Interviewer: What chemical problem does this site on the Prevotellaceae RNA polymerase sigma subunit pose?

Designer: It is a mostly helical surface where greasy isoleucine and methionine side chains lie among asparagines and charged groups. A binder has to cover the former while satisfying the latter. All structures and outcomes here are computed, with no measurement behind them.

Interviewer: The target sequence is: MDNSSDTLRLDKFSRQLHNYLLLAHKSALLVSDVDKANLNILLTMLGGLDKDIIDAYYGLFGETAKPVEQLALKYRVTQDALREIIAKDLHRLSISPEWQMMMRRMKPIVQKKIGFTI

The starting design, a 94-residue minibinder, is: SGLPLKILREARINVEAILSHPDATPRFIVAGLDAIKNKLEEVIAKGIGIPEAKKLLKQTKKAKKAAEKGDPSLETALRELLRMVEEEIAAVEQ

Folding the sequences together gives this model.
Amino acid sequence: MDNSSDTLRLDKFSRQLHNYLLLAHKSALLVSDVDKANLNILLTMLGGLDKDIIDAYYGLFGETAKPVEQLALKYRVTQDALREIIAKDLHRLSISPEWQMMMRRMKPIVQKKIGFTI
Amino acid sequence: SGLPLKILREARINVEAILSHPDATPRFIVAGLDAIKNKLEEVIAKGIGIPEAKKLLKQTKKAKKAAEKGDPSLETALRELLRMVEEEIAAVEQ
Repeated sequence: MDNSSDTLRLDKFSRQLHNYLLLAHKSALLVSDVDKANLNILLTMLGGLDKDIIDAYYGLFGETAKPVEQLALKYRVTQDALREIIAKDLHRLSISPEWQMMMRRMKPIVQKKIGFTI
Repeated sequence: SGLPLKILREARINVEAILSHPDATPRFIVAGLDAIKNKLEEVIAKGIGIPEAKKLLKQTKKAKKAAEKGDPSLETALRELLRMVEEEIAAVEQ
């Protein structure tokens, strides 16, 4: 199960990264092992705790996607606080030059799927 | 086969990803090397079967320091790390 139906409050740039993370979970054809390595490097920039939350929420790198309810209990925060943490992490990365360069190098089909057009 | 090879192959891909991005920022490069460093530290702590893990860790830290300083030796340090990882993959596969 992925978290595509969850109601995160995301701006346009955060939505693009969110969509890519969903795609990375579900499509090895569109997000290759090299792409996942670059994504893992990008997420490492968040710091260990924030990266763990994102990895678990999106089910990345061999993990099962975890619902907000489970993660909120694990980290002893409210569900709304966890949603804000995720949204803030996505925003921070989405405006980074590292993410912007990754988007520009993606195949056009992937760019379209995440809502990025040059 | 198994866990040691998986770790080494992930390290190889990480270094190749960094080297394939001529516009990679120092922050991105440091993050990629930190991912390798953290995994190698786990290997050493848990005794996972990578005999040269300490040498790989030393070279990873050397490359990280070069990236942090903007040192022109960074590319050489990364290519040496890649070569060392590839040699260790070959050794573990035997």

How do they meet?

Designer: The binder uses its first two helices and the connecting loop. Its N14, F28 and A31 gather around target I41, while its H21, D23, T25 and R27 make polar links to target N38, R105 and E98.

Interviewer: The first round is R27M/G32D. Stronger or weaker binder?

Designer: Much weaker, by prediction. In the binder's second helix, R27 pairs with target E98 and rests against M45, while G32 grazes I41. The variant has no reliable placement. Methionine cannot form that salt bridge, and aspartate puts charge beside a greasy residue, but either could be responsible.

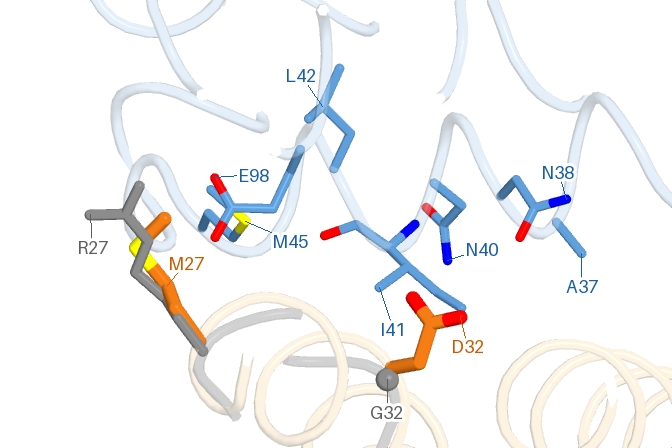
R27M/G32D is laid onto the earlier pose near target I41, M45 and E98, with old side chains gray, new ones orange and target residues blue. Dashes in these pictures mark polar contacts in a single prediction; the text counts only contacts that most of the models share.

Interviewer: Quick check on D23E: gain, loss or wash?

Designer: A predicted wash. Binder loop residue D23 lies against target M101 and forms a salt bridge with R105. The longer glutamate only brushes M101, so that bridge seems dispensable here. We keep the starting design.

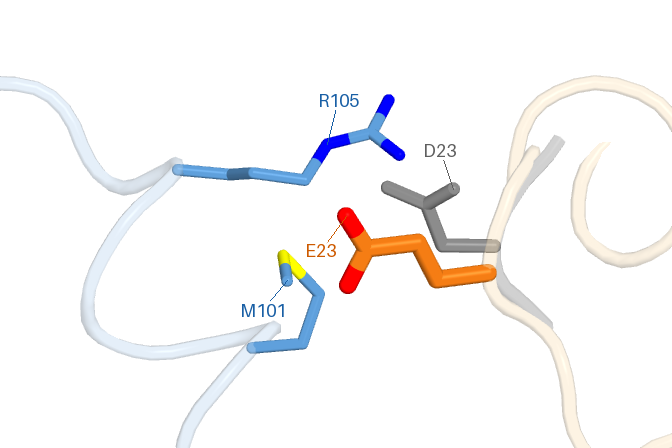
D23E is shown with target M101 and R105.

Interviewer: Does A31L improve complementarity?

Designer: No, predicted binding worsens. Binder A31 nestles against target I41 and T44, whereas leucine reaches M45 instead. Binder S20 gains a hydrogen bond to target N38, but the binder's I13, D23 and R27 lose their links to V34, R105 and M45, respectively. The extra bulk probably shifts the whole fit.

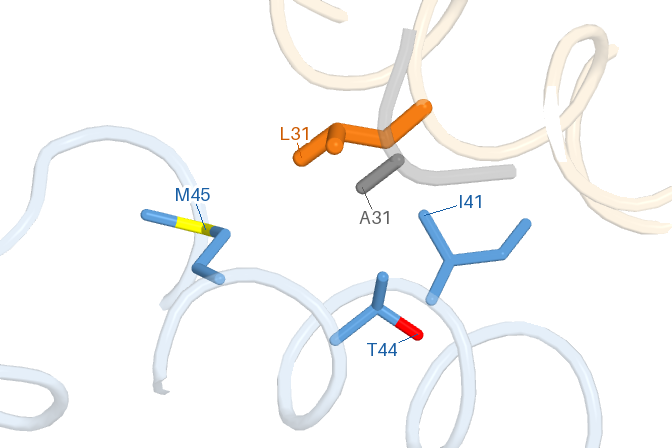
A31L is shown with target I41, T44 and M45.

Interviewer: Would you call I13L/F28L stronger or weaker?

Designer: Far weaker in the prediction. I13, in the binder's first helix, touches target V34, and F28, in the second, spans target N38, I41 and E98. With both leucines, no convincing complex emerges. I suspect the loss of the broad ring, though the changes aren't separated.

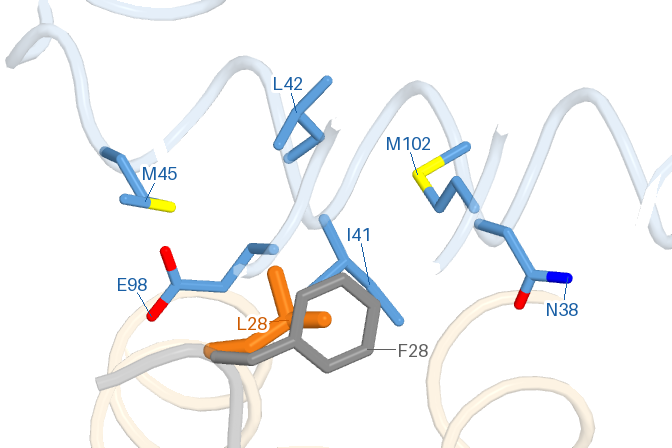
F28L is shown with target N38, I41 and E98.

Interviewer: And H21Q/G32L: gain, loss or wash?

Designer: A large predicted loss. H21 in the binder's loop hydrogen-bonds to target N38, and the variant finds no dependable pose. Glutamine may offer that bond at a different geometry, or leucine may crowd target I41 where glycine left room.

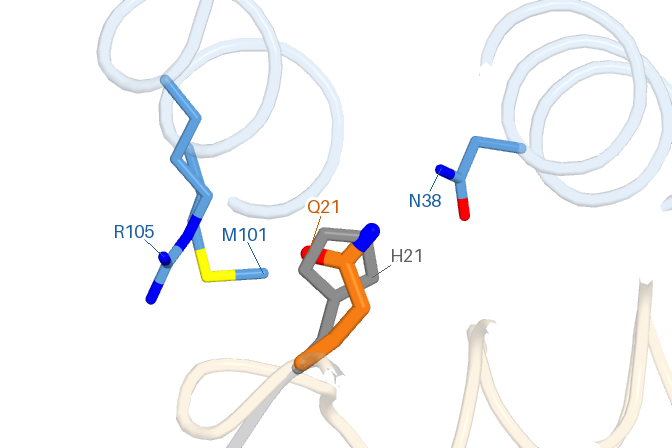
H21Q is laid onto the earlier pose beside target N38, M101 and R105.

Interviewer: Does N14L/G32N make a better fit?

Designer: No, computed binding is much worse. Binder N14 and G32 both border target I41, and after the changes the docking is uncertain. Leucine looks a natural partner for isoleucine, but any benefit could be masked by adding a side chain at 32.

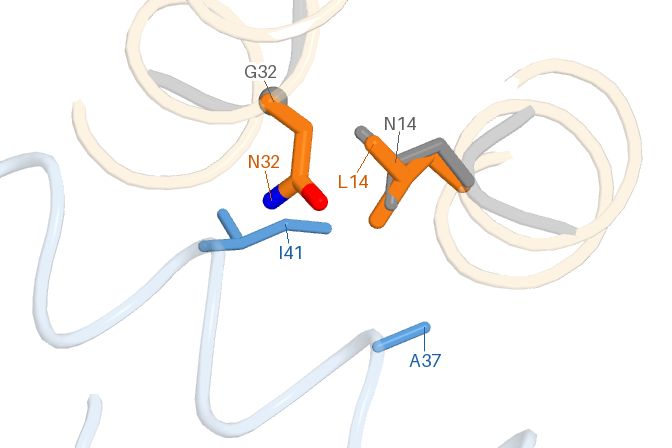
N14L/G32N is laid onto the earlier pose beside target A37 and I41.

Interviewer: Stronger or weaker with T25K/R27P?

Designer: Predicted to be far weaker. Binder T25 hydrogen-bonds to target E98, and R27 pairs with the same carboxylate. The variant has no trustworthy pose. Lysine might supply a charge, but the pair of changes removes both the short hydroxyl and the arginine, and proline may also alter the start of the helix.

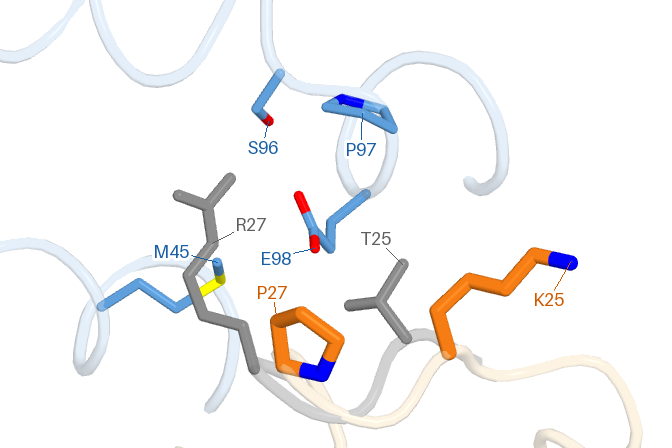
T25K/R27P is shown with target M45, P97 and E98.

Interviewer: What about F28S alone: gain, loss or wash?

Designer: A heavy predicted loss. The ring covers target N38, I41 and E98, and with serine the binder has no settled position. This isolates 28 and suggests it needs a large hydrophobic surface, which also fits the earlier leucine variant.

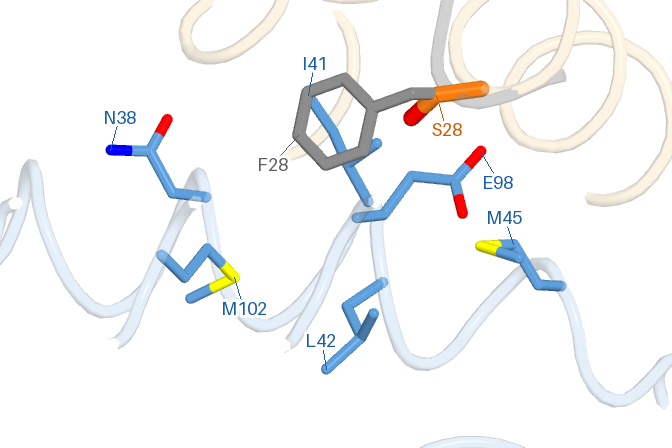
F28S is shown with target N38, I41 and E98.

Interviewer: Does A31Y improve the interface?

Designer: No, predicted binding falls sharply. Alanine fits against target I41 and T44, while tyrosine leaves no credible arrangement. Taken with leucine, that suggests room for little more than a methyl group.

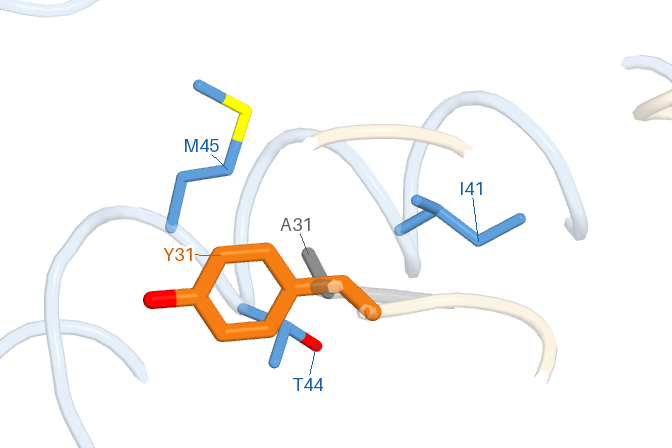
A31Y is shown with target I41, T44 and M45.

Interviewer: Would A35Y bind more strongly or more weakly?

Designer: Much more strongly, the prediction says. One helical turn beyond 31, binder A35 hardly reaches target N40 and T44. Tyrosine lies against N40, and binder I13 gains contact with target A37. The ring probably fills open space, offering a flat face to the amide. This becomes the best design so far.

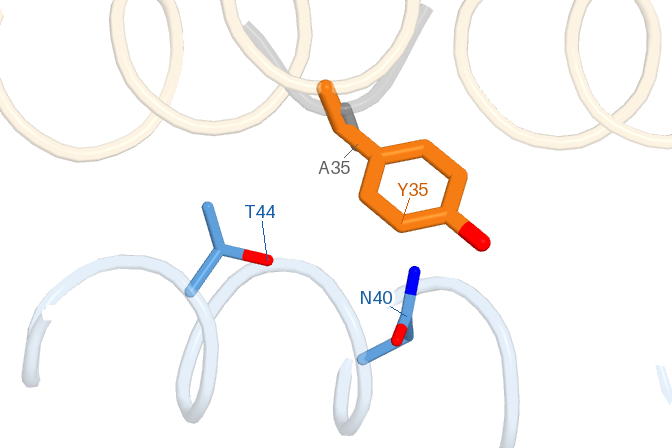
A35Y is shown with target N40 and T44.

Interviewer: On that design, is E16Q a gain, loss or wash?

Designer: A wash, as modelled. Neither side chain at this position in the binder's first helix keeps contact with the target, so removing the charge plausibly matters little. The change isn't kept.

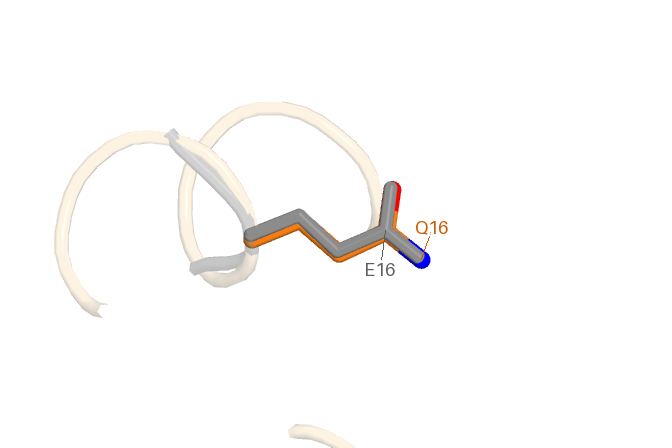
E16Q is shown with no target residue close enough to draw.

Interviewer: Does R27Q improve complementarity?

Designer: No, predicted binding is far worse. Arginine's chain lies along target M45 and its charge meets E98, whereas glutamine merely skims E98. Binder I13 also loses target V34. Both length and charge seem to matter, consistent with the methionine and proline variants.

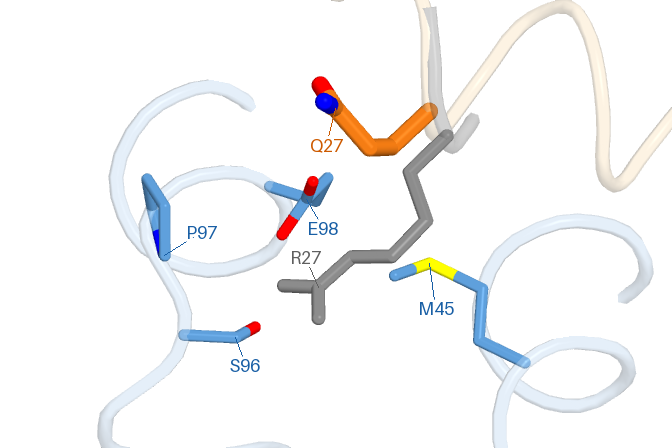
R27Q is shown with target M45 and E98.

Interviewer: Stronger or weaker with I13G/E16Q?

Designer: Stronger, by prediction. Binder I13 touches target D33, V34 and A37, while glycine only grazes A37, and Q16 stays clear of the target. Since E16Q alone was neutral, I13G is the likelier cause, though the contacts don't explain why losing them helps. Both changes join the best design so far.

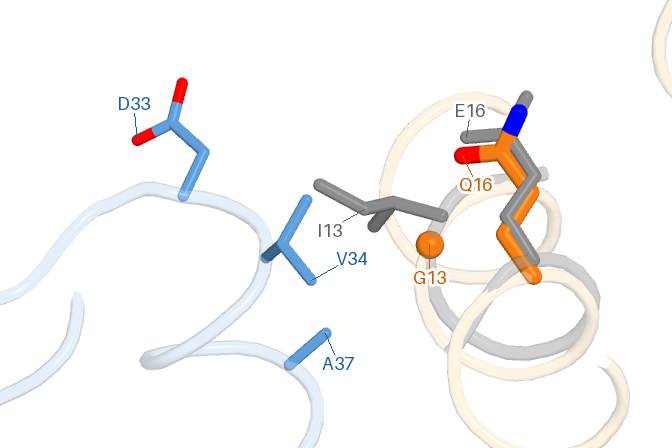
I13G/E16Q is shown with target D33, V34 and A37.

Interviewer: G32Y/Y35N: gain, loss or wash?

Designer: A large computed loss. The binder gives up the ring against target N40 and gains one beside I41, and its placement becomes unreliable. Either could hurt. Every replacement of G32 has fared badly, but always alongside another change.

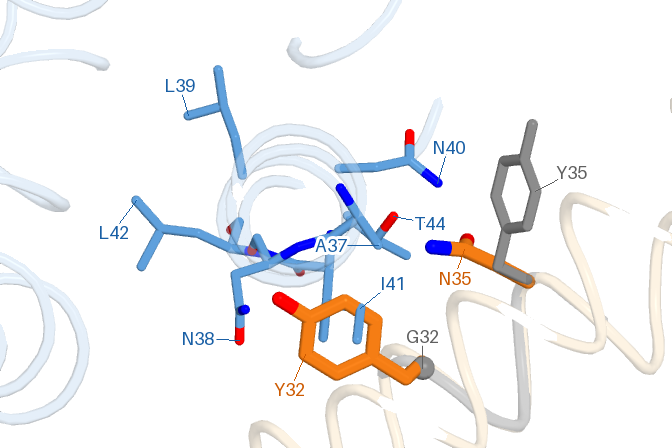
G32Y/Y35N is laid onto the earlier pose near target N40, I41 and T44.

Interviewer: Does P26K improve the fit?

Designer: Yes, predicted binding improves. Neither proline nor lysine, at the start of the binder's second helix, has lasting contact with the target. Yet binder H21 now presses against target N38 and M101, and F28 also reaches M101. Removing proline's constraint may let the neighboring residues settle closer. We carry it forward.

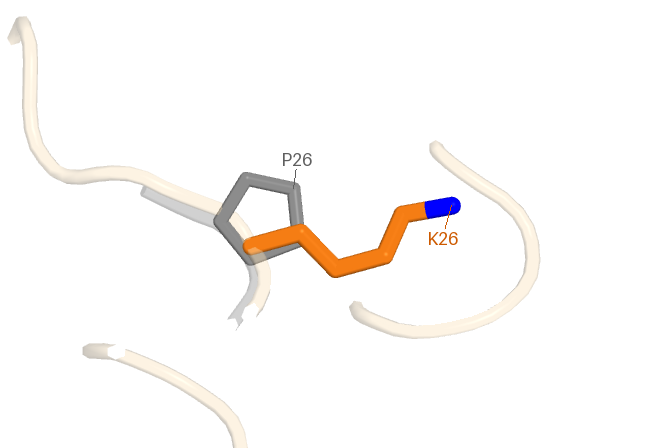
P26K is shown with no target residue close enough to draw.

Interviewer: Would T25D be stronger or weaker?

Designer: Far weaker, as predicted. The threonine rests on target E98 and hydrogen-bonds to it, while the aspartate variant has no dependable pose. It probably removes a donor and sets two negative charges together. The lysine variant lacked that hydroxyl too. T25 stays.

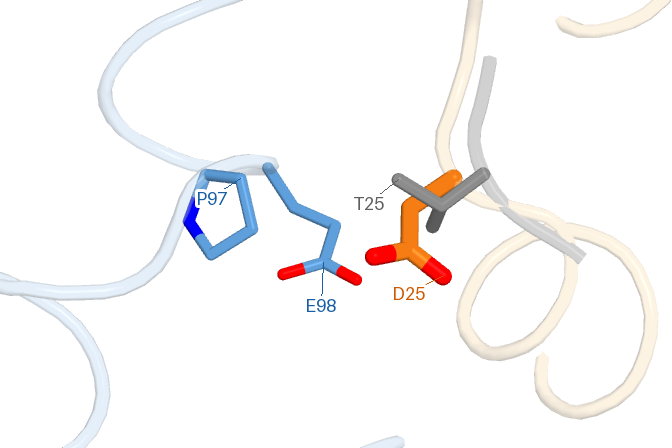
T25D is laid onto the earlier pose beside target P97 and E98.

Interviewer: Which design comes out best overall?

Designer: The one carrying I13G/E16Q/P26K/A35Y, with a confidently modelled interface and far better predicted binding than the start.

Its sequence is: SGLPLKILREARGNVQAILSHPDATKRFIVAGLDYIKNKLEEVIAKGIGIPEAKKLLKQTKKAKKAAEKGDPSLETALRELLRMVEEEIAAVEQ

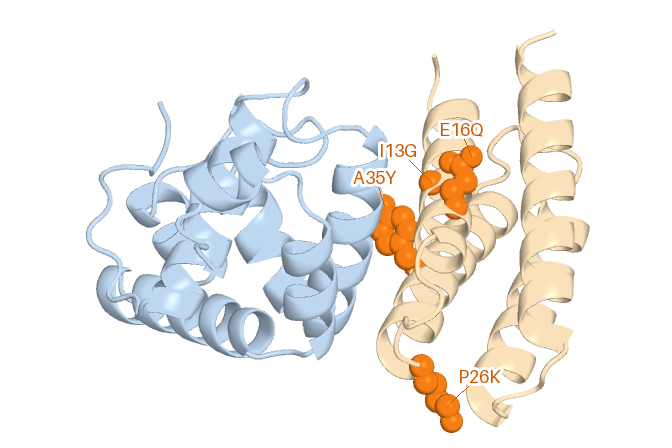
The final complex has the target in pale blue, the binder in pale orange and side chains that differ from the start as orange spheres.

Interviewer: So what does this target want from a binder?

Designer: The predictions favor a broad aromatic at binder 28, covering target N38, I41, E98 and M101, and tyrosine at 35 against target N40. They favor meeting target E98 with both a threonine hydroxyl at 25 and an arginine at 27, long enough to lie along M45.

In the final model, binder H21 hydrogen-bonds to target N38 and R105, N14 touches I41, and A17 touches A37 and N38, though none was changed alone. The bridge from binder D23 to target R105 looks more negotiable. Glycine at 13 and lysine at 26 are favored despite little or no direct contact.

The things to avoid are bulk at binder 31, a small residue at 28, an acid at 25 and loss of the arginine at 27. More tentatively, the predictions favor leaving 32 as glycine, so that the helix can sit close to target I41.